Mutations in a nanobody designed against PemK

The target is the growth inhibitor PemK from Pseudonocardiales.

Target sequence: MRRGELWRSPSSIRDRVVLLVTSQTLIDQGVTMLYAVEATADDPGPSLLTIPVLVAGQQHWLNIQRGLTRVYRGNLTESYGMAGPAVLEQLDALLRVALDL

Starting nanobody, numbered sequentially along the chain: QVQLVESGGSLVQPGGSLRLSCAASGRTSSIKLMGWFRQAPGKEREFVAAIILSSGSENYADSAKGRFTLSRDNTKNTVYLQMNSLKPDDTAVYYCAAVALTFSGGYSELYDYWGQGTQVTVSS

Folding the sequences together gives this model.
């Protein structure tokens, strides 16, 4: 399990796909609550707040404002692998804006 | 609540340079991020470059790195895109975009704002 990895995270409402943003150090230490950004399949149109990402070959979009969430580690069911470095660079920039880092 | 006006789009020969401008007006103190997208005929609008106004941190698409440079004026209300070594593939409508904190309906949240676009044509 790595920071920047896309995971299936089922919920009572829908199956979610999330990108893990918790630091790798905390992930390795076994923290049970992870910060993540939801990836959705609904095209939001062009935006500086959204980032396109492929999830198992299907187009999804990350939205930091709408999709920043927390997930329990034990609820993650399937890894779809790492988001690309360009996606992670853009996501980190948006997190800095949103969190004043 | 924020208006964006692009300018500087033109016809230019391959290898040439252009400087695009985007002037923001309205509630400009609420703007957090400004940047550029482009849309070539028959293609989707794609990210080009952006700047975080508080830190000055810049982010570029791979197609823009090394050729395009963001800058801004002292007021941070105008952002420039210096485009060098232009290629025919750079032909597109260039859109300014901004993310601003917006107050509506008892909510405050970040919203995208868009300019009308400026045409850049690179052709011999």
């Amino acid at each position: 399990m790595r920071r920047g990895e896309l995971w299936r995270s089922p919920s009572s409402i829908r199956d979610r796909v999330v990108l893990l943003v918790t630091s790798q150090t905390l992930i390795d230490q076994g923290v049970t609550m992870l910060y993540a950004v939801e990836a959705t399949a609904d095209d939001p149109g062009p935006s500086l707040l959204t980032i396109p990402v492929l999830v198992a070959g299907q187009q999804h979009w990350l939205n930091i404002q709408r999709g920043l969430t927390r997930v329990y580690r034990g609820n993650l069911t399937e890894s779809y692998g790492m988001a690309g470095p360009a996606v992670l660079e853009q996501l980190d920039a948006l997190l800095r804006v949103a969190l004043d880092l | 609540q924020v208006q964006l006006v692009e300018s500087g789009g033109s016809l230019v020969q391959p290898g040439g340079s252009l400087r695009l401008s985007c002037a923001a007006s309205g509630r400009t103190s609420s703007i957090k991020l400004m940047g550029w997208f482009r849309q070539a005929p028959g293609k989707e609008r794609e990210f080009v470059a952006a700047i975080i106004l508080s830190s000055g941190s810049e982010n570029y698409a791979d197609s823009a790195k090394g050729r395009f440079t963001l800058s801004r004026d002292n007021t941070k209300n105008t952002v420039y895109l210096q485009m060098n070594s232009l290629k025919p593939d750079d032909t597109a409508v260039y859109y300014c975009a901004a993310v601003a904190l917006t107050f509506s309906g008892g909510y405050s949240e970040l919203y995208d704002y868009w300019g009308q676009g400026t045409q850049v044509t690179v052709s011999s």

All structures and binding effects described here come from computation, and none has been measured.

Under G35T/I52S/E109M, the predicted affinity of the starting nanobody falls sharply. Originally, binder G35 grazes target L48, I52 packs against target A93 and V97, and E109 forms a salt bridge with target R66. The mutant has no reliable pose, so its contacts cannot show which mutation matters. The starting design remains the template, the best design so far, on which each new mutant is built.

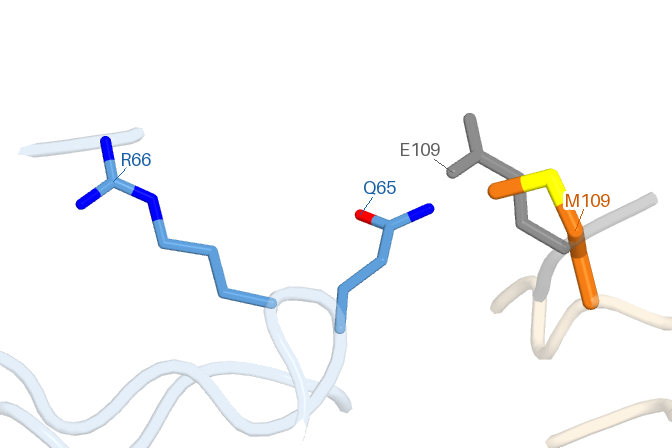
E109M is shown with target Q65 and R66, with the old side chain gray, the new one orange and target residues blue. Each close-up shows one of several predicted models, with close polar atoms joined by dashes; some don't hold up in repeat predictions, and the text doesn't count them.

Given A50F/I52M/E109S, the mutant is expected to roughly equal the template in binding. In CDR2, F50 reaches target L48, Q90 and A93, where alanine only brushed L48, and M52 adds target R96 to its neighbors. In CDR3, S109 trades the salt bridge for a hydrogen bond to target Q65, while binder L33 shifts from target L48 to V97. Gains and losses may cancel, and the template is kept.

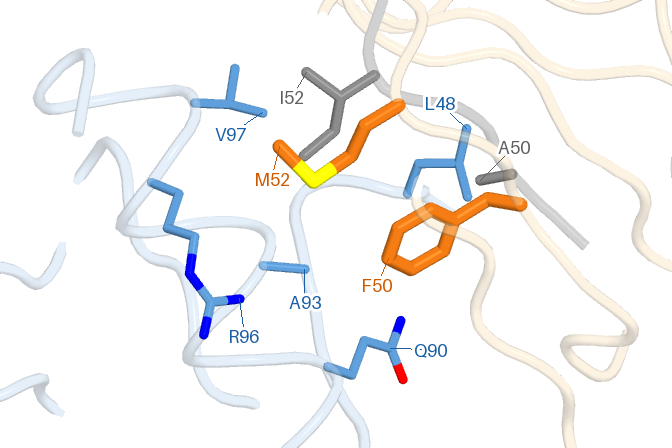
I52M and A50F are shown with target L48, Q90, A93, R96 and V97.

Assuming the binder acquires L33S/A50M/V99T, the modelled complex is far less stable. In the template, binder L33 and V99 both press on target L48, with V99 also covering L49 and A50 at the edge. No dependable pose emerges. Placing hydroxyls against these leucines plausibly spoils a hydrophobic contact, although M50 may contribute.

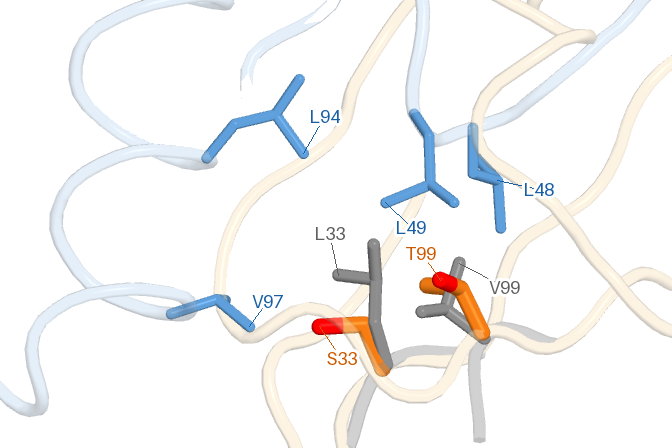
V99T and L33S are laid onto the template's pose beside target L48, L49, L94 and V97.

With I52V/S57V/D112Q, the binder is predicted to bind more strongly than the template. In CDR3, D112 hydrogen-bonded to target S47 and the L48 backbone; Q112 bonds to the backbone at both P46 and L48 and still rests on S47. Its longer, neutral amide can donate as well as accept hydrogen bonds, which may suit this loop. Binder V52 touches target A93 and V97 more lightly than isoleucine did, and position 57 still has no lasting contact. Elsewhere, binder L33 moves from target L48 to L94, and N59 hydrogen-bonds to target Q90. All three mutations enter the template.

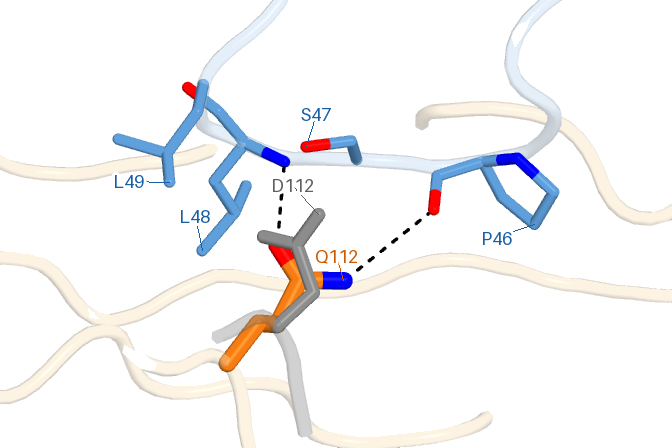
D112Q is shown with target P46, S47, L48 and L49.

Under L33V/V52S/E109S, computed affinity declines. Binder V33 retains target V97 but loses L94, S52 only skims V97, and S109 gives up a faint contact with target Q65. Binder K32 gains a salt bridge to target D100 and Q112 a hydrogen bond to S47, but Q112 and W114 let go of target P46, and N59 loses its bond to Q90. Thinner hydrophobic packing may loosen the wider interface. The template stays.

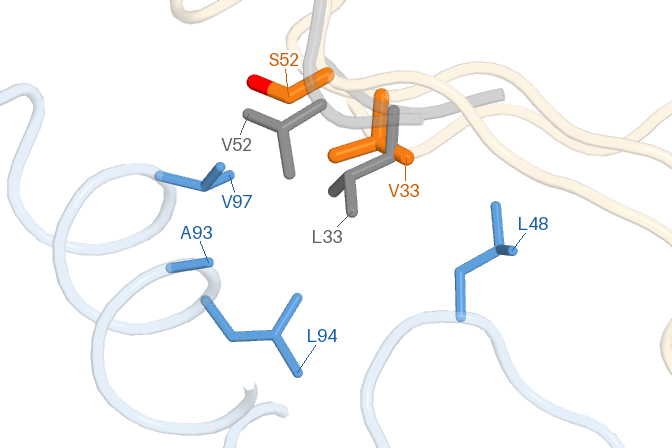
L33V and V52S are shown with target L48, A93, L94 and V97.

Given L33E/G35K/A97V, the mutant is expected to fall far short of the template. Binder L33 lay against target L94 and V97, while G35 and A97 bordered target L48. The mutant cannot be placed with confidence, perhaps because it puts charges on a nonpolar surface and adds bulk around L48.

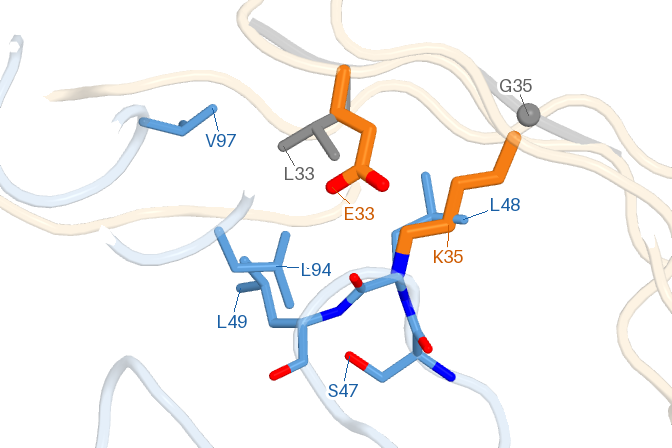
L33E and G35K are laid onto the template's pose beside target S47, L48, L49, L94 and V97.

Assuming the binder acquires Y111H, the predicted complex is more stable. Neither side chain at this CDR3 position holds a contact with the target, so the effect is presumably indirect. Binder K32 pairs with target D100, V52 settles on target V97, and L33 returns from target L94 to L48. This mutant becomes the template.

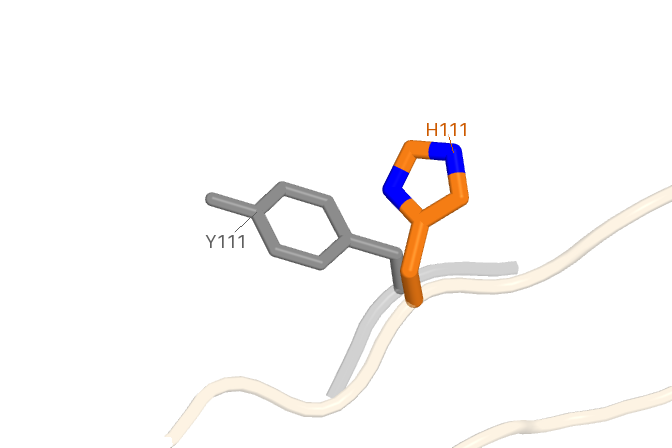
Y111H is shown, with no target residue close enough to be drawn.

With L33V/M34T/H111Y, the binder is predicted to bind more strongly than the template. In CDR1, V33 spans target L48 and V97, where leucine engaged only L48. Binder T34, like methionine, just grazes L48, and the restored Y111 stays clear of the target. Binder V52 moves from target V97 to A93, and V57 gains packing on target E89. Since L33V also appeared in a weaker mutant alongside S52, any benefit seems to depend on its neighbors. The template now carries V33 and T34, with Y111 back in place.

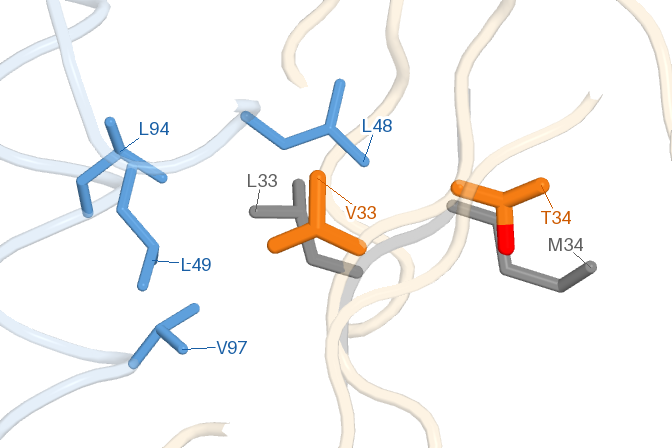
L33V and M34T are shown with target L48, L49, L94 and V97.

Under V52I/V57N/Q112L, predicted affinity drops steeply, and no credible pose is found. Binder V52 and V57 had covered target A93 and E89, and Q112 had bonded to the backbone of target P46 and L48. A leucine side chain cannot make those hydrogen bonds, and asparagine makes the helix contact more polar; either could contribute.

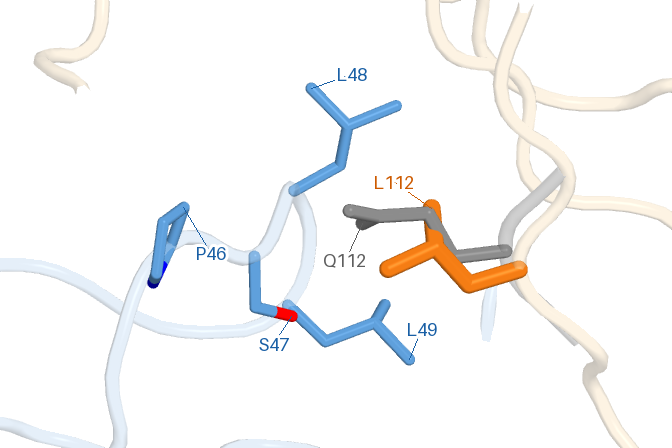
Q112L is shown with target P46, S47, L48 and L49.

Given G35T, the mutant is expected to bind far less well than the template. This mutation alone is enough to leave the pose uncertain. Binder G35 hardly touches target L48, but its lack of a side chain probably leaves room for that leucine. The earlier mutants bearing T35 or K35 fit this reading, and glycine is retained.

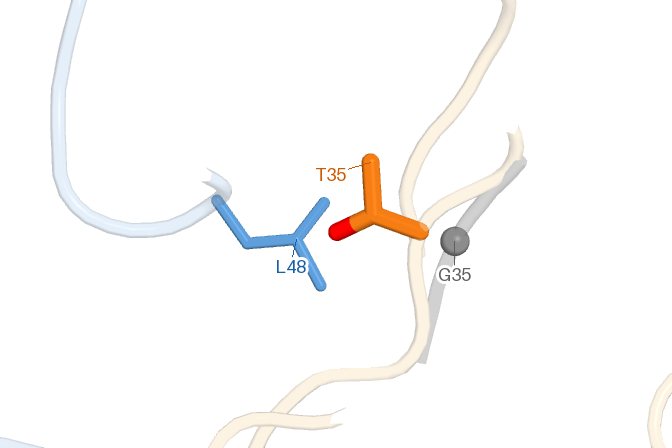
G35T is laid onto the template's pose beside target L48.

Assuming the binder acquires S104T/E109T/Y111T, the modelled complex is less stable. Binder T109 turns a glancing contact with target Q65 into a hydrogen bond, while positions 104 and 111 remain uninvolved. However, binder F47 and Q112 lose packing on target L48, and V33 loses target V97. The new bond apparently does not repay these losses, and the template stands.

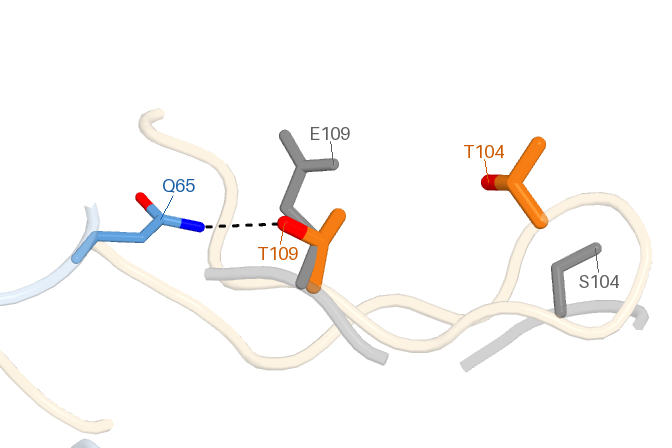
E109T and S104T are shown with target Q65.

With V52I/V57S/Q112D, the binder is predicted to bind much more weakly than the template. These mutations restore the starting residues. Binder I52 adds target V97 and E109 regains its salt bridge to target R66, but S57 abandons target E89 and A93. Binder D112 hydrogen-bonds to target S47 and the L48 backbone, yet lacks glutamine's bond to P46 and its packing on L48. The result supports keeping V52, V57 and Q112 as a group, without separating their effects.

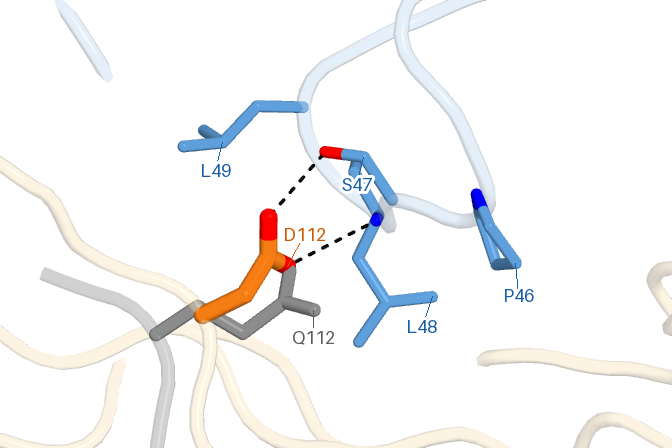
Q112D is shown with target P46, S47, L48 and L49.

Under V33I/E58D/L110M, computed affinity goes down. Binder I33 keeps the same partners as valine, and D58 loses a marginal contact with target Q90. The larger change is in CDR3, where L110 packed against target L49, Q65, V97 and A98 and made a backbone hydrogen bond to Q65. M110 keeps only L49 and A98, suggesting that branched leucine fits this site better than flexible methionine.

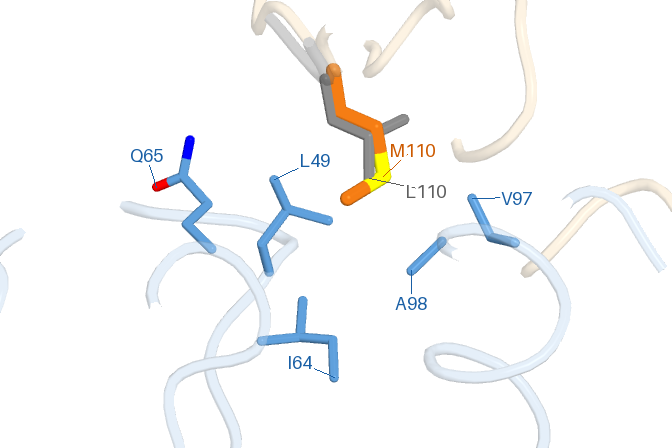
L110M is shown with target L49, I64, Q65, V97 and A98.

Given K32H/V33W/A98V, the mutant is expected to fall well below the template, and its pose is unresolved. Binder K32 had lain along target V97 and paired with D100, a role for which the shorter, mostly neutral histidine is poorly suited. Binder W33 and V98 replace small residues next to target L48 and may crowd it.

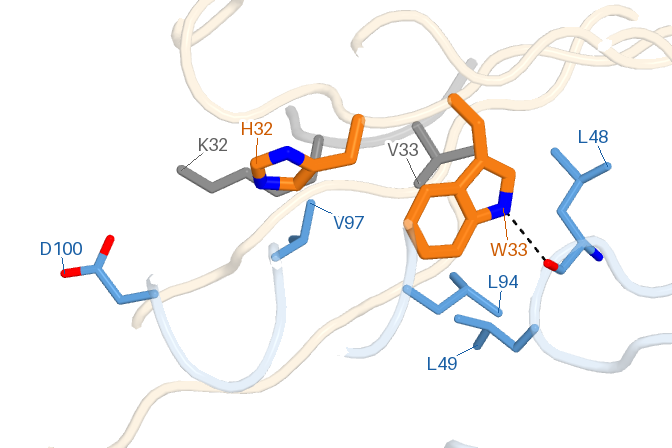
V33W and K32H are laid onto the template's pose beside target L48, L49, L94, V97 and D100.

Assuming the binder acquires T34N/V99F/L110D, the predicted complex is much less stable. Binder N34 still skims target L48, and F99 adds target V97 to valine's contacts with L48 and L49, but D110 loses all of leucine's partners. The pose shifts, bringing binder V52 onto target L94 and E109 to target R66, and parting binder E44 from the like-charged target D43. A carboxylate in a largely hydrophobic site is a likely cause, though F99 could also displace the binder.

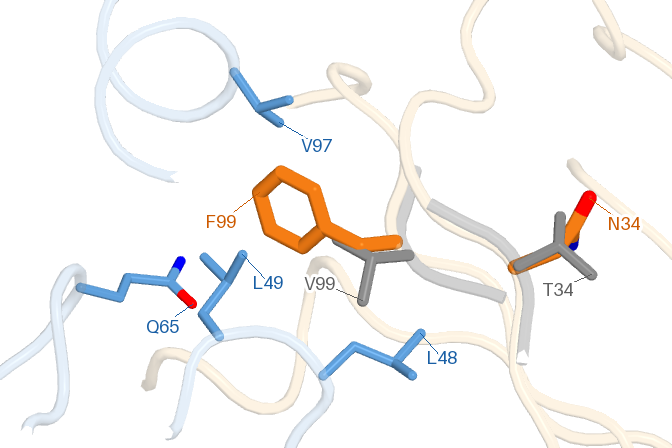
V99F and T34N are shown with target L48, L49, Q65 and V97.

With V52T, the binder is predicted to bind far more weakly than the template. Both side chains rest on target A93, so the contacts do not explain the drop. Threonine has nearly the shape of valine with a hydroxyl in place of a methyl, which suggests a cost for burying a polar group against this helix. V52 is kept.

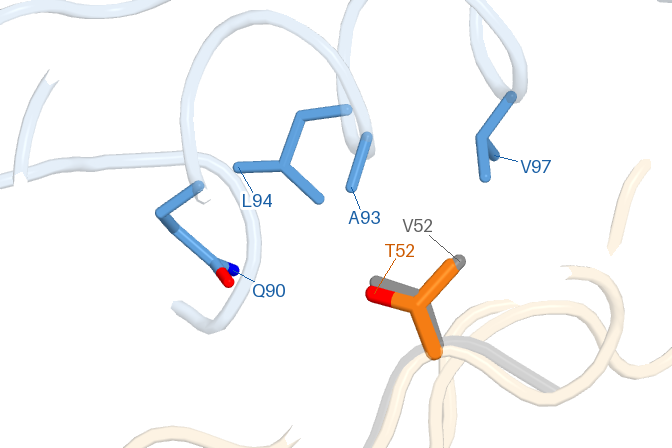
V52T is shown with target Q90, A93, L94 and V97.

Under N59L/E109V/L110F, modelled affinity decreases. Binder L59 still packs against target Q90, and V109 still brushes target Q65. F110 retains target L49, Q65 and V97 but loses A98 and the backbone hydrogen bond. Binder V52 slides from target A93 to V97, and V57 leaves target E89. The flat ring may fit less well than leucine, and the template is unchanged.

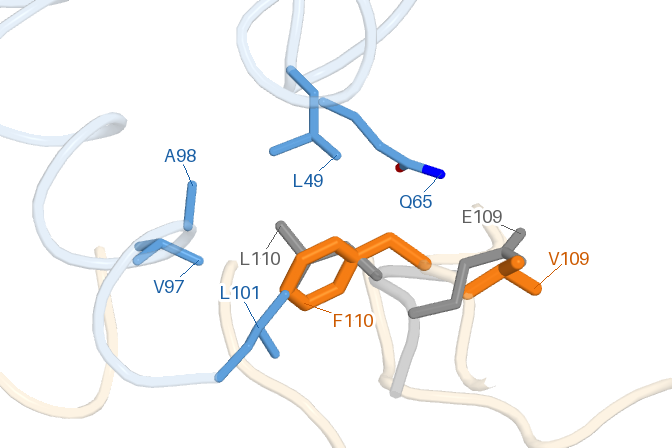
L110F and E109V are shown with target L49, Q65, V97, A98 and L101.

Given V33I/T34M/V52T, the mutant is expected to trail the template by a wide margin. Binder I33 and M34 lose touch with target L48, and T52 leaves target A93 and only grazes V97. Binder V57 comes off the helix, and Q112 loses its bond to target P46. V52T was already costly alone and may account for much of this.

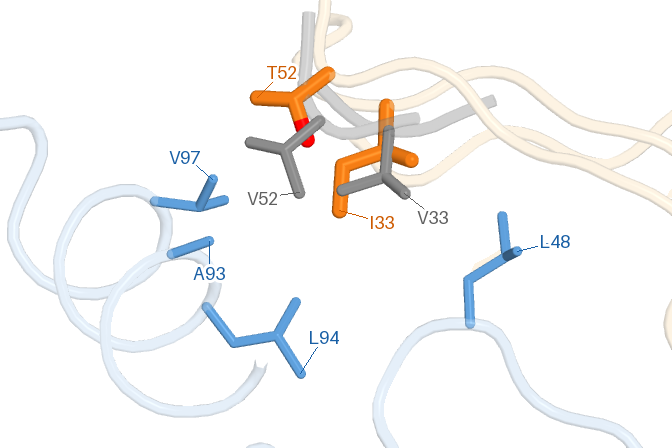
V33I and V52T are shown with target L48, A93, L94 and V97.

The best design overall is the template carrying L33V/M34T/I52V/S57V/D112Q. It has a confidently modelled interface and is predicted to bind far better than the starting nanobody.

Final sequence: QVQLVESGGSLVQPGGSLRLSCAASGRTSSIKVTGWFRQAPGKEREFVAAIVLSSGVENYADSAKGRFTLSRDNTKNTVYLQMNSLKPDDTAVYYCAAVALTFSGGYSELYQYWGQGTQVTVSS

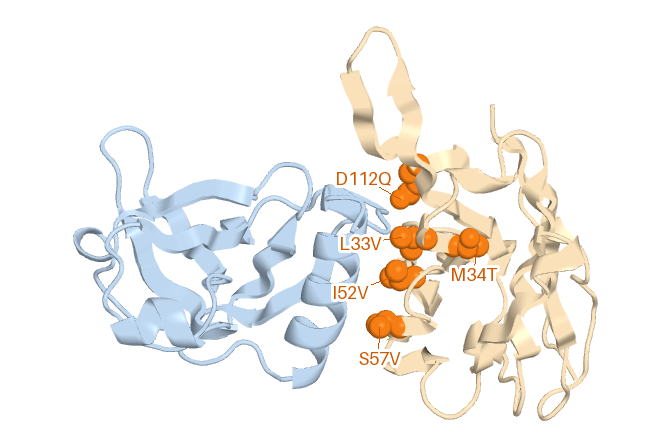
The final complex is shown with the target pale blue, the binder pale orange and side chains that differ from the start as orange spheres.

The predictions favor a binder that encloses target L48 with hydrophobic side chains while leaving it room. Binder V33, F37, F47, A97 and V99 provide the enclosure, and position 35 is best left as glycine. Along the same target loop, they favor glutamine at binder position 112, hydrogen-bonding to the backbone of P46 and L48, with binder R45 and W114 against P46.

On the target helix, the predictions favor nonpolar residues at binder positions 52 and 57, with valines covering A93 and E89 in the best design, and a lysine at 32 within reach of target D100. Leucine is preferred at binder position 110, where it links target L49 and Q65 to V97 and A98. The salt bridge to target R66 appears dispensable. The changes to avoid are a side chain at binder position 35, a hydroxyl at 52 and, on the evidence of combined mutations only, polar or very bulky residues at 33 and a charge at 110.